The target is an Imm1 family immunity protein from Mesorhizobium, with the sequence: MSHPNFIVRAVIDDWHGNLLSDEEVLVPSIEVISDLVGLLNADDRTIVSLFGRNGSSLTIGGGGDRYIVFVSTPDENLWNLTSERSETEKNIVLKIGGQEGDFSTRQIIDRTLAMYAIRSFFTDGTLQPADRWEKQT

The starting binder is an antibody Fv, with the sequence: VH: QVQLVQSGAEVKKPGASVKVSCKASGYYFDDSSMHWVRQAPGQRLEWMGDIYPYDDNTGYNQKFKGRVTITRDTSASTAYMELSSLRSEDTAVYYCARRFLQVLASWGQGTLVTVSS VL: DIVMTQSPLSLPVTPGEPASISCRSRQSLLDSNGNTYLAWYLQKPGQSPQLLIYKVSKRFSGVPDRFSGSGSGTDFTLKISRVEAEDVGVYYCFQYLESPLTFGGGTKLEIK

A model of the two together, with the target as the first chain:
Amino acid sequence: MSHPNFIVRAVIDDWHGNLLSDEEVLVPSIEVISDLVGLLNADDRTIVSLFGRNGSSLTIGGGGDRYIVFVSTPDENLWNLTSERSETEKNIVLKIGGQEGDFSTRQIIDRTLAMYAIRSFFTDGTLQPADRWEKQT
Amino acid sequence: QVQLVQSGAEVKKPGASVKVSCKASGYYFDDSSMHWVRQAPGQRLEWMGDIYPYDDNTGYNQKFKGRVTITRDTSASTAYMELSSLRSEDTAVYYCARRFLQVLASWGQGTLVTVSS
Amino acid sequence: DIVMTQSPLSLPVTPGEPASISCRSRQSLLDSNGNTYLAWYLQKPGQSPQLLIYKVSKRFSGVPDRFSGSGSGTDFTLKISRVEAEDVGVYYCFQYLESPLTFGGGTKLEIK
């Protein structure tokens, strides 16, 4: 049995002041997912949620080549994608889900790594590259 | 500021081939499909095909049936369209266009290809 | 192939007056997600096409709000509330629901 598309639903936020209006795409292609990521601006488009066939989800937030990426597994564990950036830099403020968050530079993912992770999740739900995913307690 | 800059005009004889280039900037080239559309003088726009640069996946309008080949060089952020076995009715302006938000959002300046004996 | 038909073929307009352009598709352009894949382009003389409207009614970035799109299923309309001299050119409707992607025959807007 083949499952070439693991992601079955995508949602992006759309803020109008304090009002949230989500956009939903069912069974998105990888190009559609890439377009949604391209809309992220850390302002009124701050988060894309990708829902996997098994109940896991991948969340990407931010914009402007600065992203936070994490996966929620069906057992309610969270996994954070990390970069190789130095931990000595000051935290980065990004608007995620309509709220400002404070993130270490190690949590800040560029578009290339984010899309690599998204493509792996899209294909079969795997967390790649495996050594960059850290479980959050 | 997405920019698509195409190669210059060409004059060809029937039976020849032409290869038009489209150099992209201002977005992540691998992540958006590139489309080719032509317009013969006084005629409507006509879709020829596309390529997704990440995986080299192509689709073609069956009207051109093996005469069109779309390729890319990801290191140069450049797409190419080659049309073979040219006929006089292939005289047209050829455009590249970037797909964004599922629609052809940004267009190159066009390349005139003239086919005459 | 989804045939796209436009009317009128030519549309002379006095500056400051409204304009309305019709487009009909042979098949519904609605997908299972509830989105309708109909766009409008303007091609000014000697220029490449420029996107005005996508998904029937969404204005692309930088497009003036005097342009609006409406319609559903197979019948679509582009309206210009007050035509300006810079609006002259050929307007094309475009379906992007399925390959091959297809354009309408065009409507030439002229200043009278």

Residues are numbered sequentially along each chain, and binder residues are marked VH or VL. All structures and binding outcomes described here are computed predictions, not measurements.

The site is mostly helical. One stretch of the target presents acidic E31 and D35 among hydrophobic V32, L36 and L39, while another presents basic R111 and R119. In the starting model, CDR-H3 lies against the first stretch, VH Y28, D31, Y52 and Y54 reach the target arginines, and VL N33 touches target L26 on a strand. This design is the first lead.

## Mutant 1: VH R99Y and F100L

With VH R99Y and F100L, the predicted affinity for the target falls sharply. In the current lead, VH R99 forms a salt bridge with target E31, and VH F100 rests against target D35 and L39. The mutant gives up the charge at 99 and the ring at 100, but it cannot be placed reliably on the target, and neither substitution can be blamed alone.

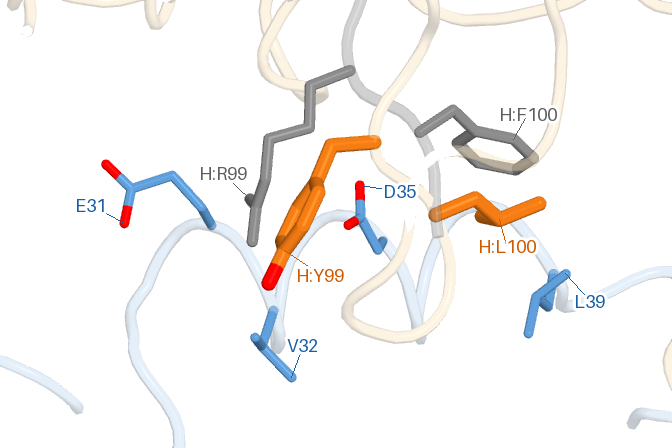
VH R99Y and F100L near target E31, V32, D35 and L39, with old side chains in gray, new ones in orange and target residues in blue. Throughout, dashed lines are the polar contacts of just the one model drawn; the text counts only contacts that most of the models share.

## Mutant 2: VH L101F

With VH L101F, modelled binding comes out far weaker than for the current lead. VH L101 touches target L39 and hydrogen bonds through its backbone to target D35. The mutant has no dependable binding geometry, so its contacts cannot explain why the larger side chain fares poorly in this loop.

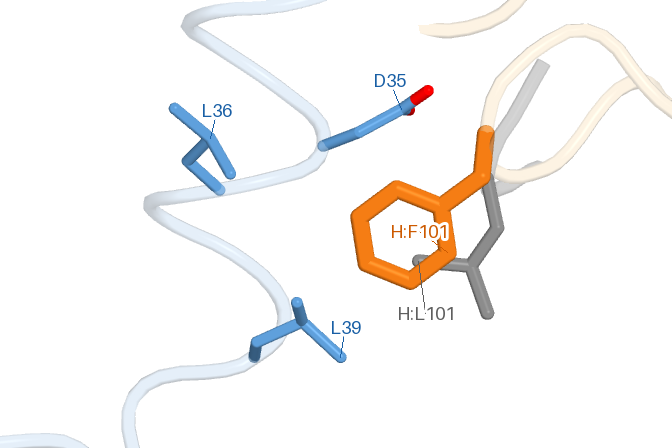
VH L101F, laid onto the earlier design's pose, near target D35, L36 and L39.

## Mutant 3: VH R99A, L101F and Q102Y

In short, the prediction for VH R99A, L101F and Q102Y together is far better. VH A99 gives up the salt bridge to target E31. VH F101 keeps the backbone hydrogen bond to target D35 and extends the packing from target L39 across V32, D35 and L36. VH Y102 still touches target V32, but exchanges a backbone bond to target D35 for a hydrogen bond to target S29.

Since VH L101F alone is unfavorable, its effect appears to depend on its neighbors, which may let the ring settle onto the hydrophobic surface. All three substitutions are carried forward in the new lead.

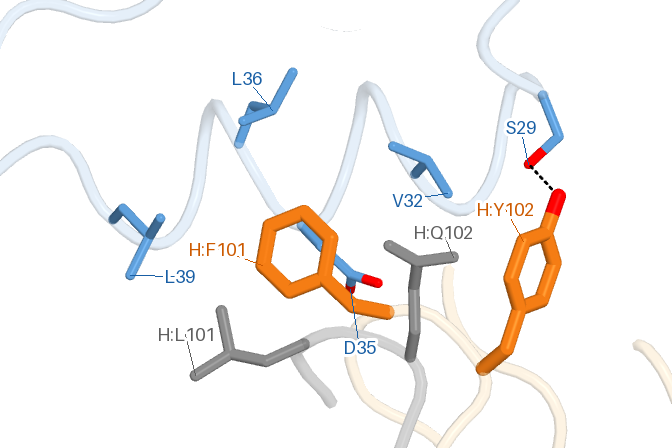
VH L101F and Q102Y near target S29, V32, D35, L36 and L39.

## Mutant 4: VH R98N and Y102L

With VH R98N and Y102L, the computed affinity falls. VH R98 only grazes target D35, and asparagine makes no lasting contact. VH L102 still touches target V32, but its side chain cannot hydrogen bond to target S29. Elsewhere, VH Y52 loses its hold on target E31 and R119. New packing by VH Y54 on target I30 and VL N33 on target V27 apparently does not compensate.

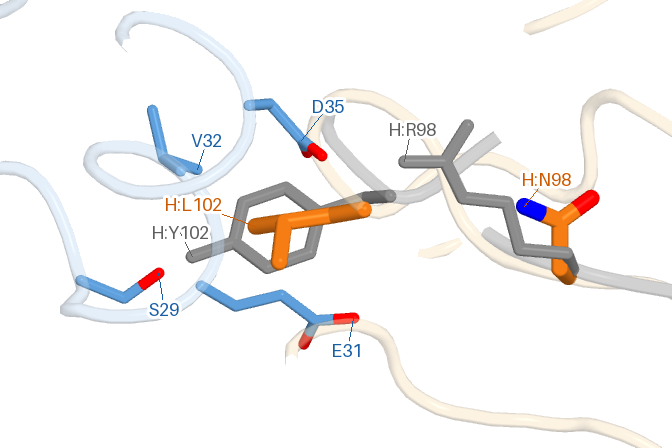
VH R98N and Y102L near target S29, E31, V32 and D35.

## Mutant 5: VH D55R

With VH D55R, predicted binding is much weaker than for the current lead. Neither residue contacts the target steadily, yet the hydrogen bond from VH Y52 to target R119 disappears. One plausible reading is that reversing the charge makes CDR-H2 a poorer partner for this basic part of the site.

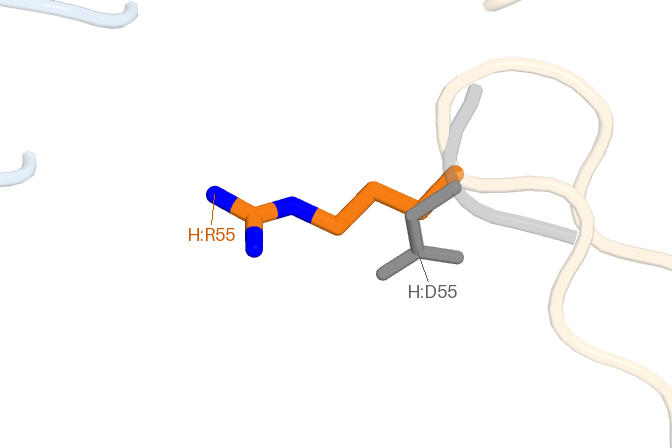
VH D55R, with no target residue close enough to be drawn.

## Mutant 6: VH Y102F

The computed verdict on VH Y102F is far worse. The ring still lies against target V32, but removing the hydroxyl removes the hydrogen bond to target S29. Because nothing else is substituted, this suggests that the bond matters considerably, in agreement with the leucine in mutant 4.

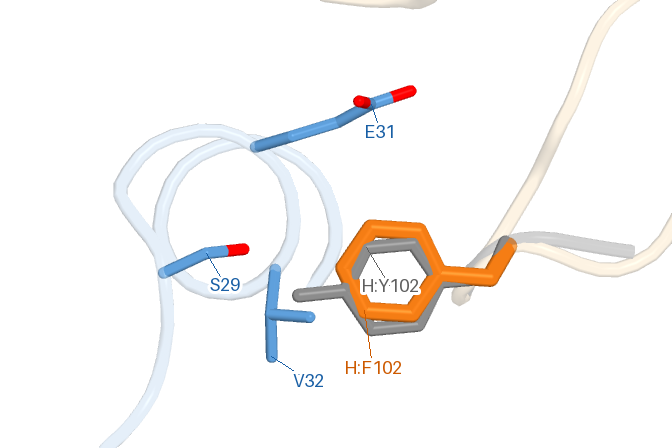
VH Y102F near target S29, E31 and V32.

## Mutant 7: VH D31E, Y54W and R98Y

With VH D31E, Y54W and R98Y, the expected affinity drops steeply. In the current lead, VH D31 forms salt bridges with target R111 and R119, VH Y54 leans on target R119, and VH R98 brushes target D35. A longer acid and a larger ring may fit poorly around the target arginines, but no reliable complex emerges and the effects cannot be separated.

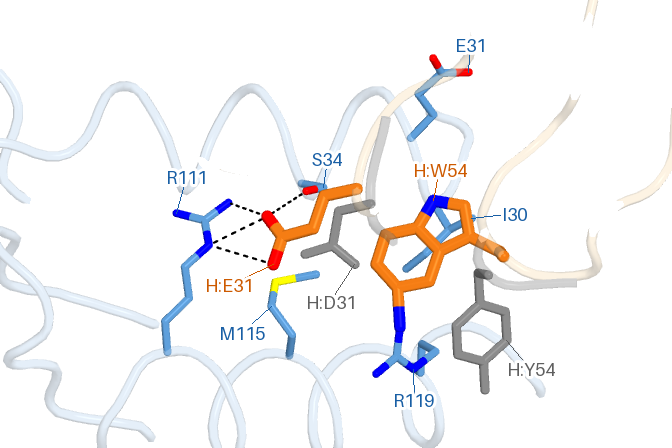
VH D31E and Y54W near target I30, E31, S34, R111, M115 and R119.

## Mutant 8: VH Y28F, D30Y and S32R

With VH Y28F, D30Y and S32R, modelled binding comes out far weaker than for the current lead. VH Y28 loses the hydroxyl that can bond to target D65. VH D30 and S32 make only marginal contacts in the lead, but replacing them makes CDR-H1 more positive near the target arginines. Either change could contribute, although the mutant's placement is too uncertain to tell.

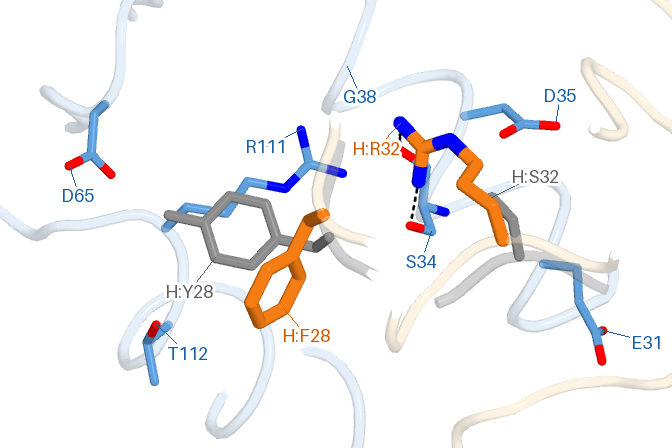
VH Y28F and S32R near target residues including E31, D35, D65 and R111.

## Mutant 9: VH D31T, F100Y and F101W

Taken together, VH D31T, F100Y and F101W are predicted to be far worse. Threonine lacks the charge that pairs VH D31 with target R111 and R119, and tryptophan may be too large for the place VH F101 occupies against target V32, D35, L36 and L39. Without a trustworthy model of the complex, the part played by each substitution stays unresolved.

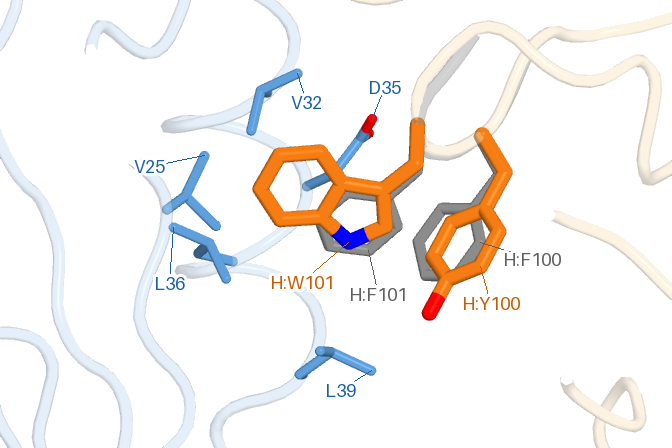
VH F100Y and F101W, laid onto the earlier design's pose, near target V25, V32, D35, L36 and L39.

## Mutant 10: VH D31H

With VH D31H, the predicted affinity falls sharply. Histidine cannot supply the negative charge for salt bridges with target R111 and R119, and the mutant finds no well-defined position on the target. Glutamate and threonine also appear in unfavorable mutants, but this single substitution gives the clearest evidence for keeping aspartate.

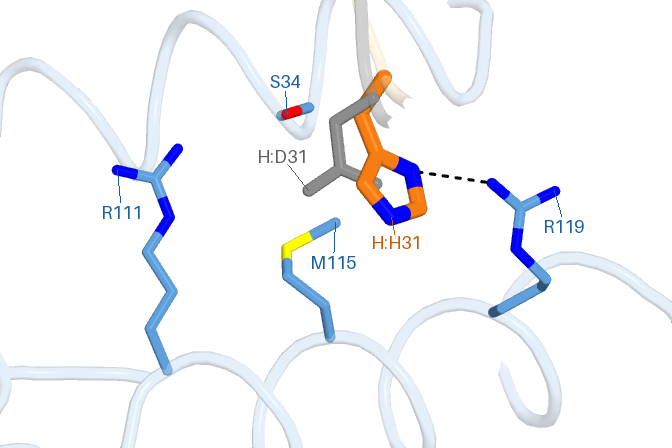
VH D31H near target S34, R111, M115 and R119.

## Mutant 11: VH S33T and VL N33Q

With VH S33T and VL N33Q, computed binding comes out stronger than for the current lead. VH T33 adds a methyl group while preserving the backbone and side-chain hydrogen bonds to target E31. VL N33 has no stable contact in the current lead, whereas the longer glutamine just reaches target L26 and V27. These small differences do not reveal the source of the gain, and both substitutions are carried forward.

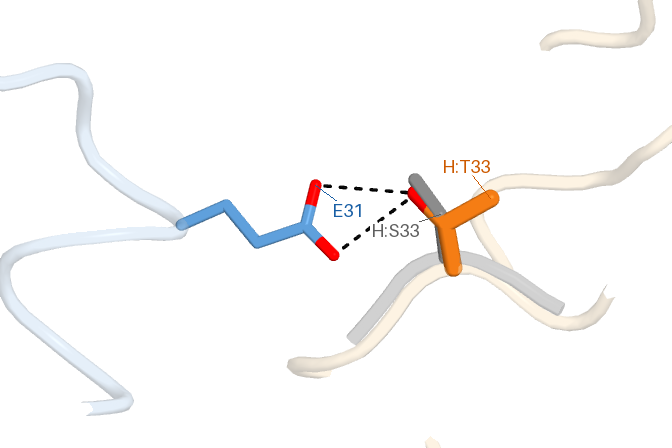
VH S33T beside target E31.

## Mutant 12: VH F101Y and Y102V, VL Q33P

In brief, VH F101Y and Y102V with VL Q33P give a far worse prediction. They add a hydroxyl to the ring that faces the target's hydrophobic patch, remove the one that bonds to target S29, and constrain the CDR-L1 backbone. Any of these might be costly, but the complex is too poorly defined to decide.

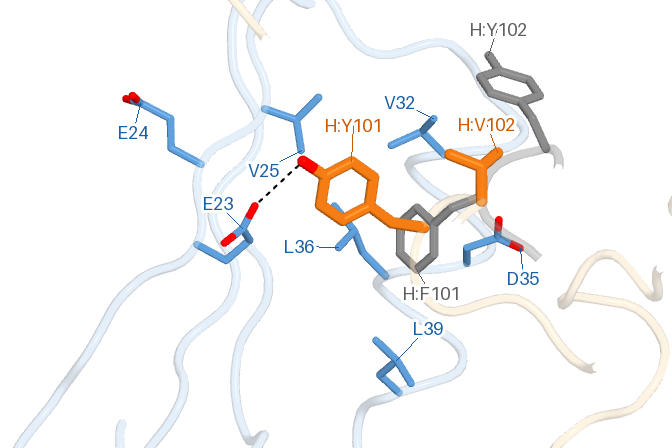
VH F101Y and Y102V near target residues including V32, D35, L36 and L39.

## Mutant 13: VH Y52L and VL K58R

With VH Y52L and VL K58R, the modelled affinity falls. VH Y52 lies against target E31 and hydrogen bonds to target R119, and leucine does neither. VL K58 forms a salt bridge with target E23, which arginine fails to keep despite having the same charge. Both losses may contribute, and new packing between VH P53 and target E31 seems not to offset them.

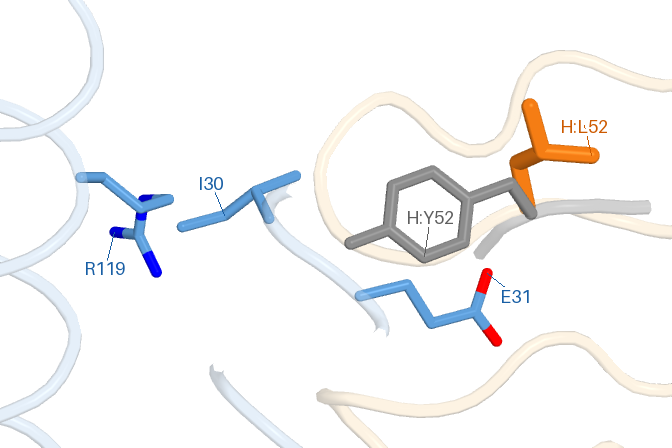
VH Y52L near target I30, E31 and R119.

## Mutant 14: VH F100W

With VH F100W, predicted binding is stronger than for the current lead, and the substitution is kept. The contacts do not explain the gain: phenylalanine sits against target D35 and L39, whereas tryptophan only skims them, and VH D31 loses its packing against target S34.

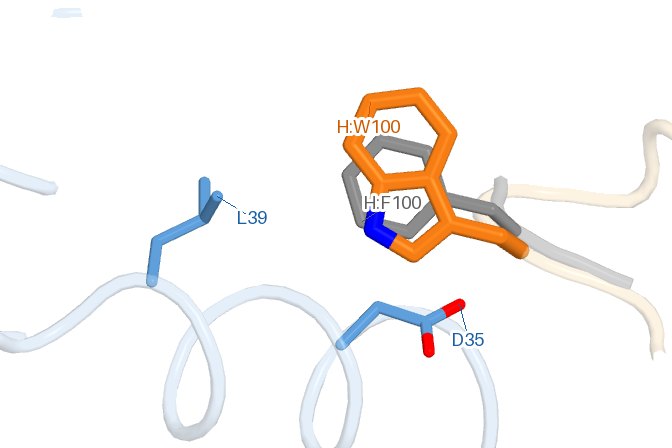
VH F100W near target D35 and L39.

## Mutant 15: VH A99K

The computed verdict on VH A99K is far worse. Alanine scarcely reaches target E31, whereas lysine forms a salt bridge with it, and CDR-H1 gains contacts with target E31 and S34. However, the hydrogen bonds from VH Y28 to target D65 and from VH Y102 to target S29 are lost. A long side chain here may shift the binder at the expense of more useful contacts, which is consistent with the results for tyrosine and alanine in mutants 1 and 3.

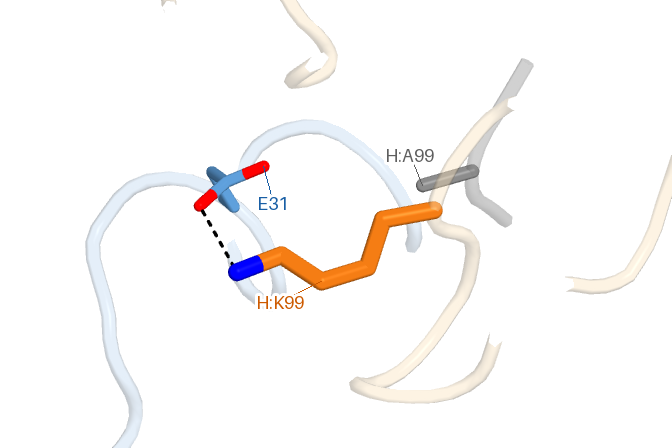
VH A99K beside target E31.

## The resulting design and the preferences of the site

The best design is mutant 14, which carries VH S33T, R99A, F100W, L101F and Q102Y together with VL N33Q. It is predicted to bind far better than the starting design, and its interface is modelled with confidence. Its sequence is: VH: QVQLVQSGAEVKKPGASVKVSCKASGYYFDDSTMHWVRQAPGQRLEWMGDIYPYDDNTGYNQKFKGRVTITRDTSASTAYMELSSLRSEDTAVYYCARAWFYVLASWGQGTLVTVSS VL: DIVMTQSPLSLPVTPGEPASISCRSRQSLLDSQGNTYLAWYLQKPGQSPQLLIYKVSKRFSGVPDRFSGSGSGTDFTLKISRVEAEDVGVYYCFQYLESPLTFGGGTKLEIK

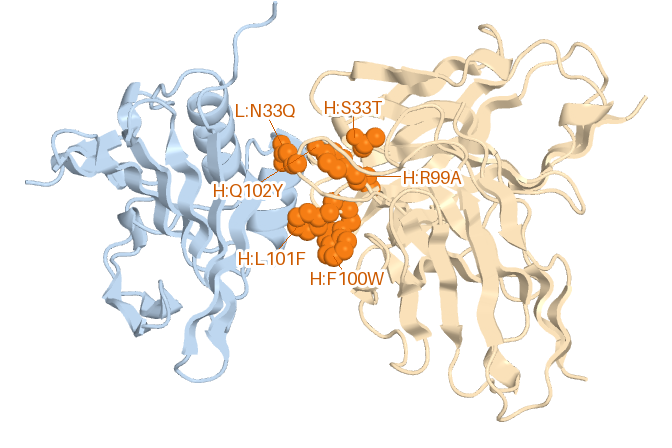
The final complex, with the target in pale blue, the binder in pale orange and the side chains that differ from the start as orange spheres.

On the hydrophobic part of the site, the predictions favor phenylalanine at VH 101, covering target V32, L36 and L39, when it is accompanied by a small alanine at VH 99 and a tyrosine at VH 102 whose hydroxyl reaches target S29. Tryptophan is preferred to phenylalanine at VH 100, for reasons that remain unclear.

On the basic part, they favor aspartate at VH 31, paired with target R111 and R119 and flanked by tyrosines at VH 28, 52 and 54. Polar contacts complete the modelled interface: VH T33 bonds to target E31, VH R98 forms a salt bridge with target D35, and VL Q33 bonds to the backbone of target L26.

The predictions argue against removing the acid at VH 31 or the hydroxyl at VH 102, placing arginine at VH 55, or introducing VH F101 without the accompanying loop changes. They also disfavor a long basic side chain at VH 99, even though it can form a salt bridge with the target.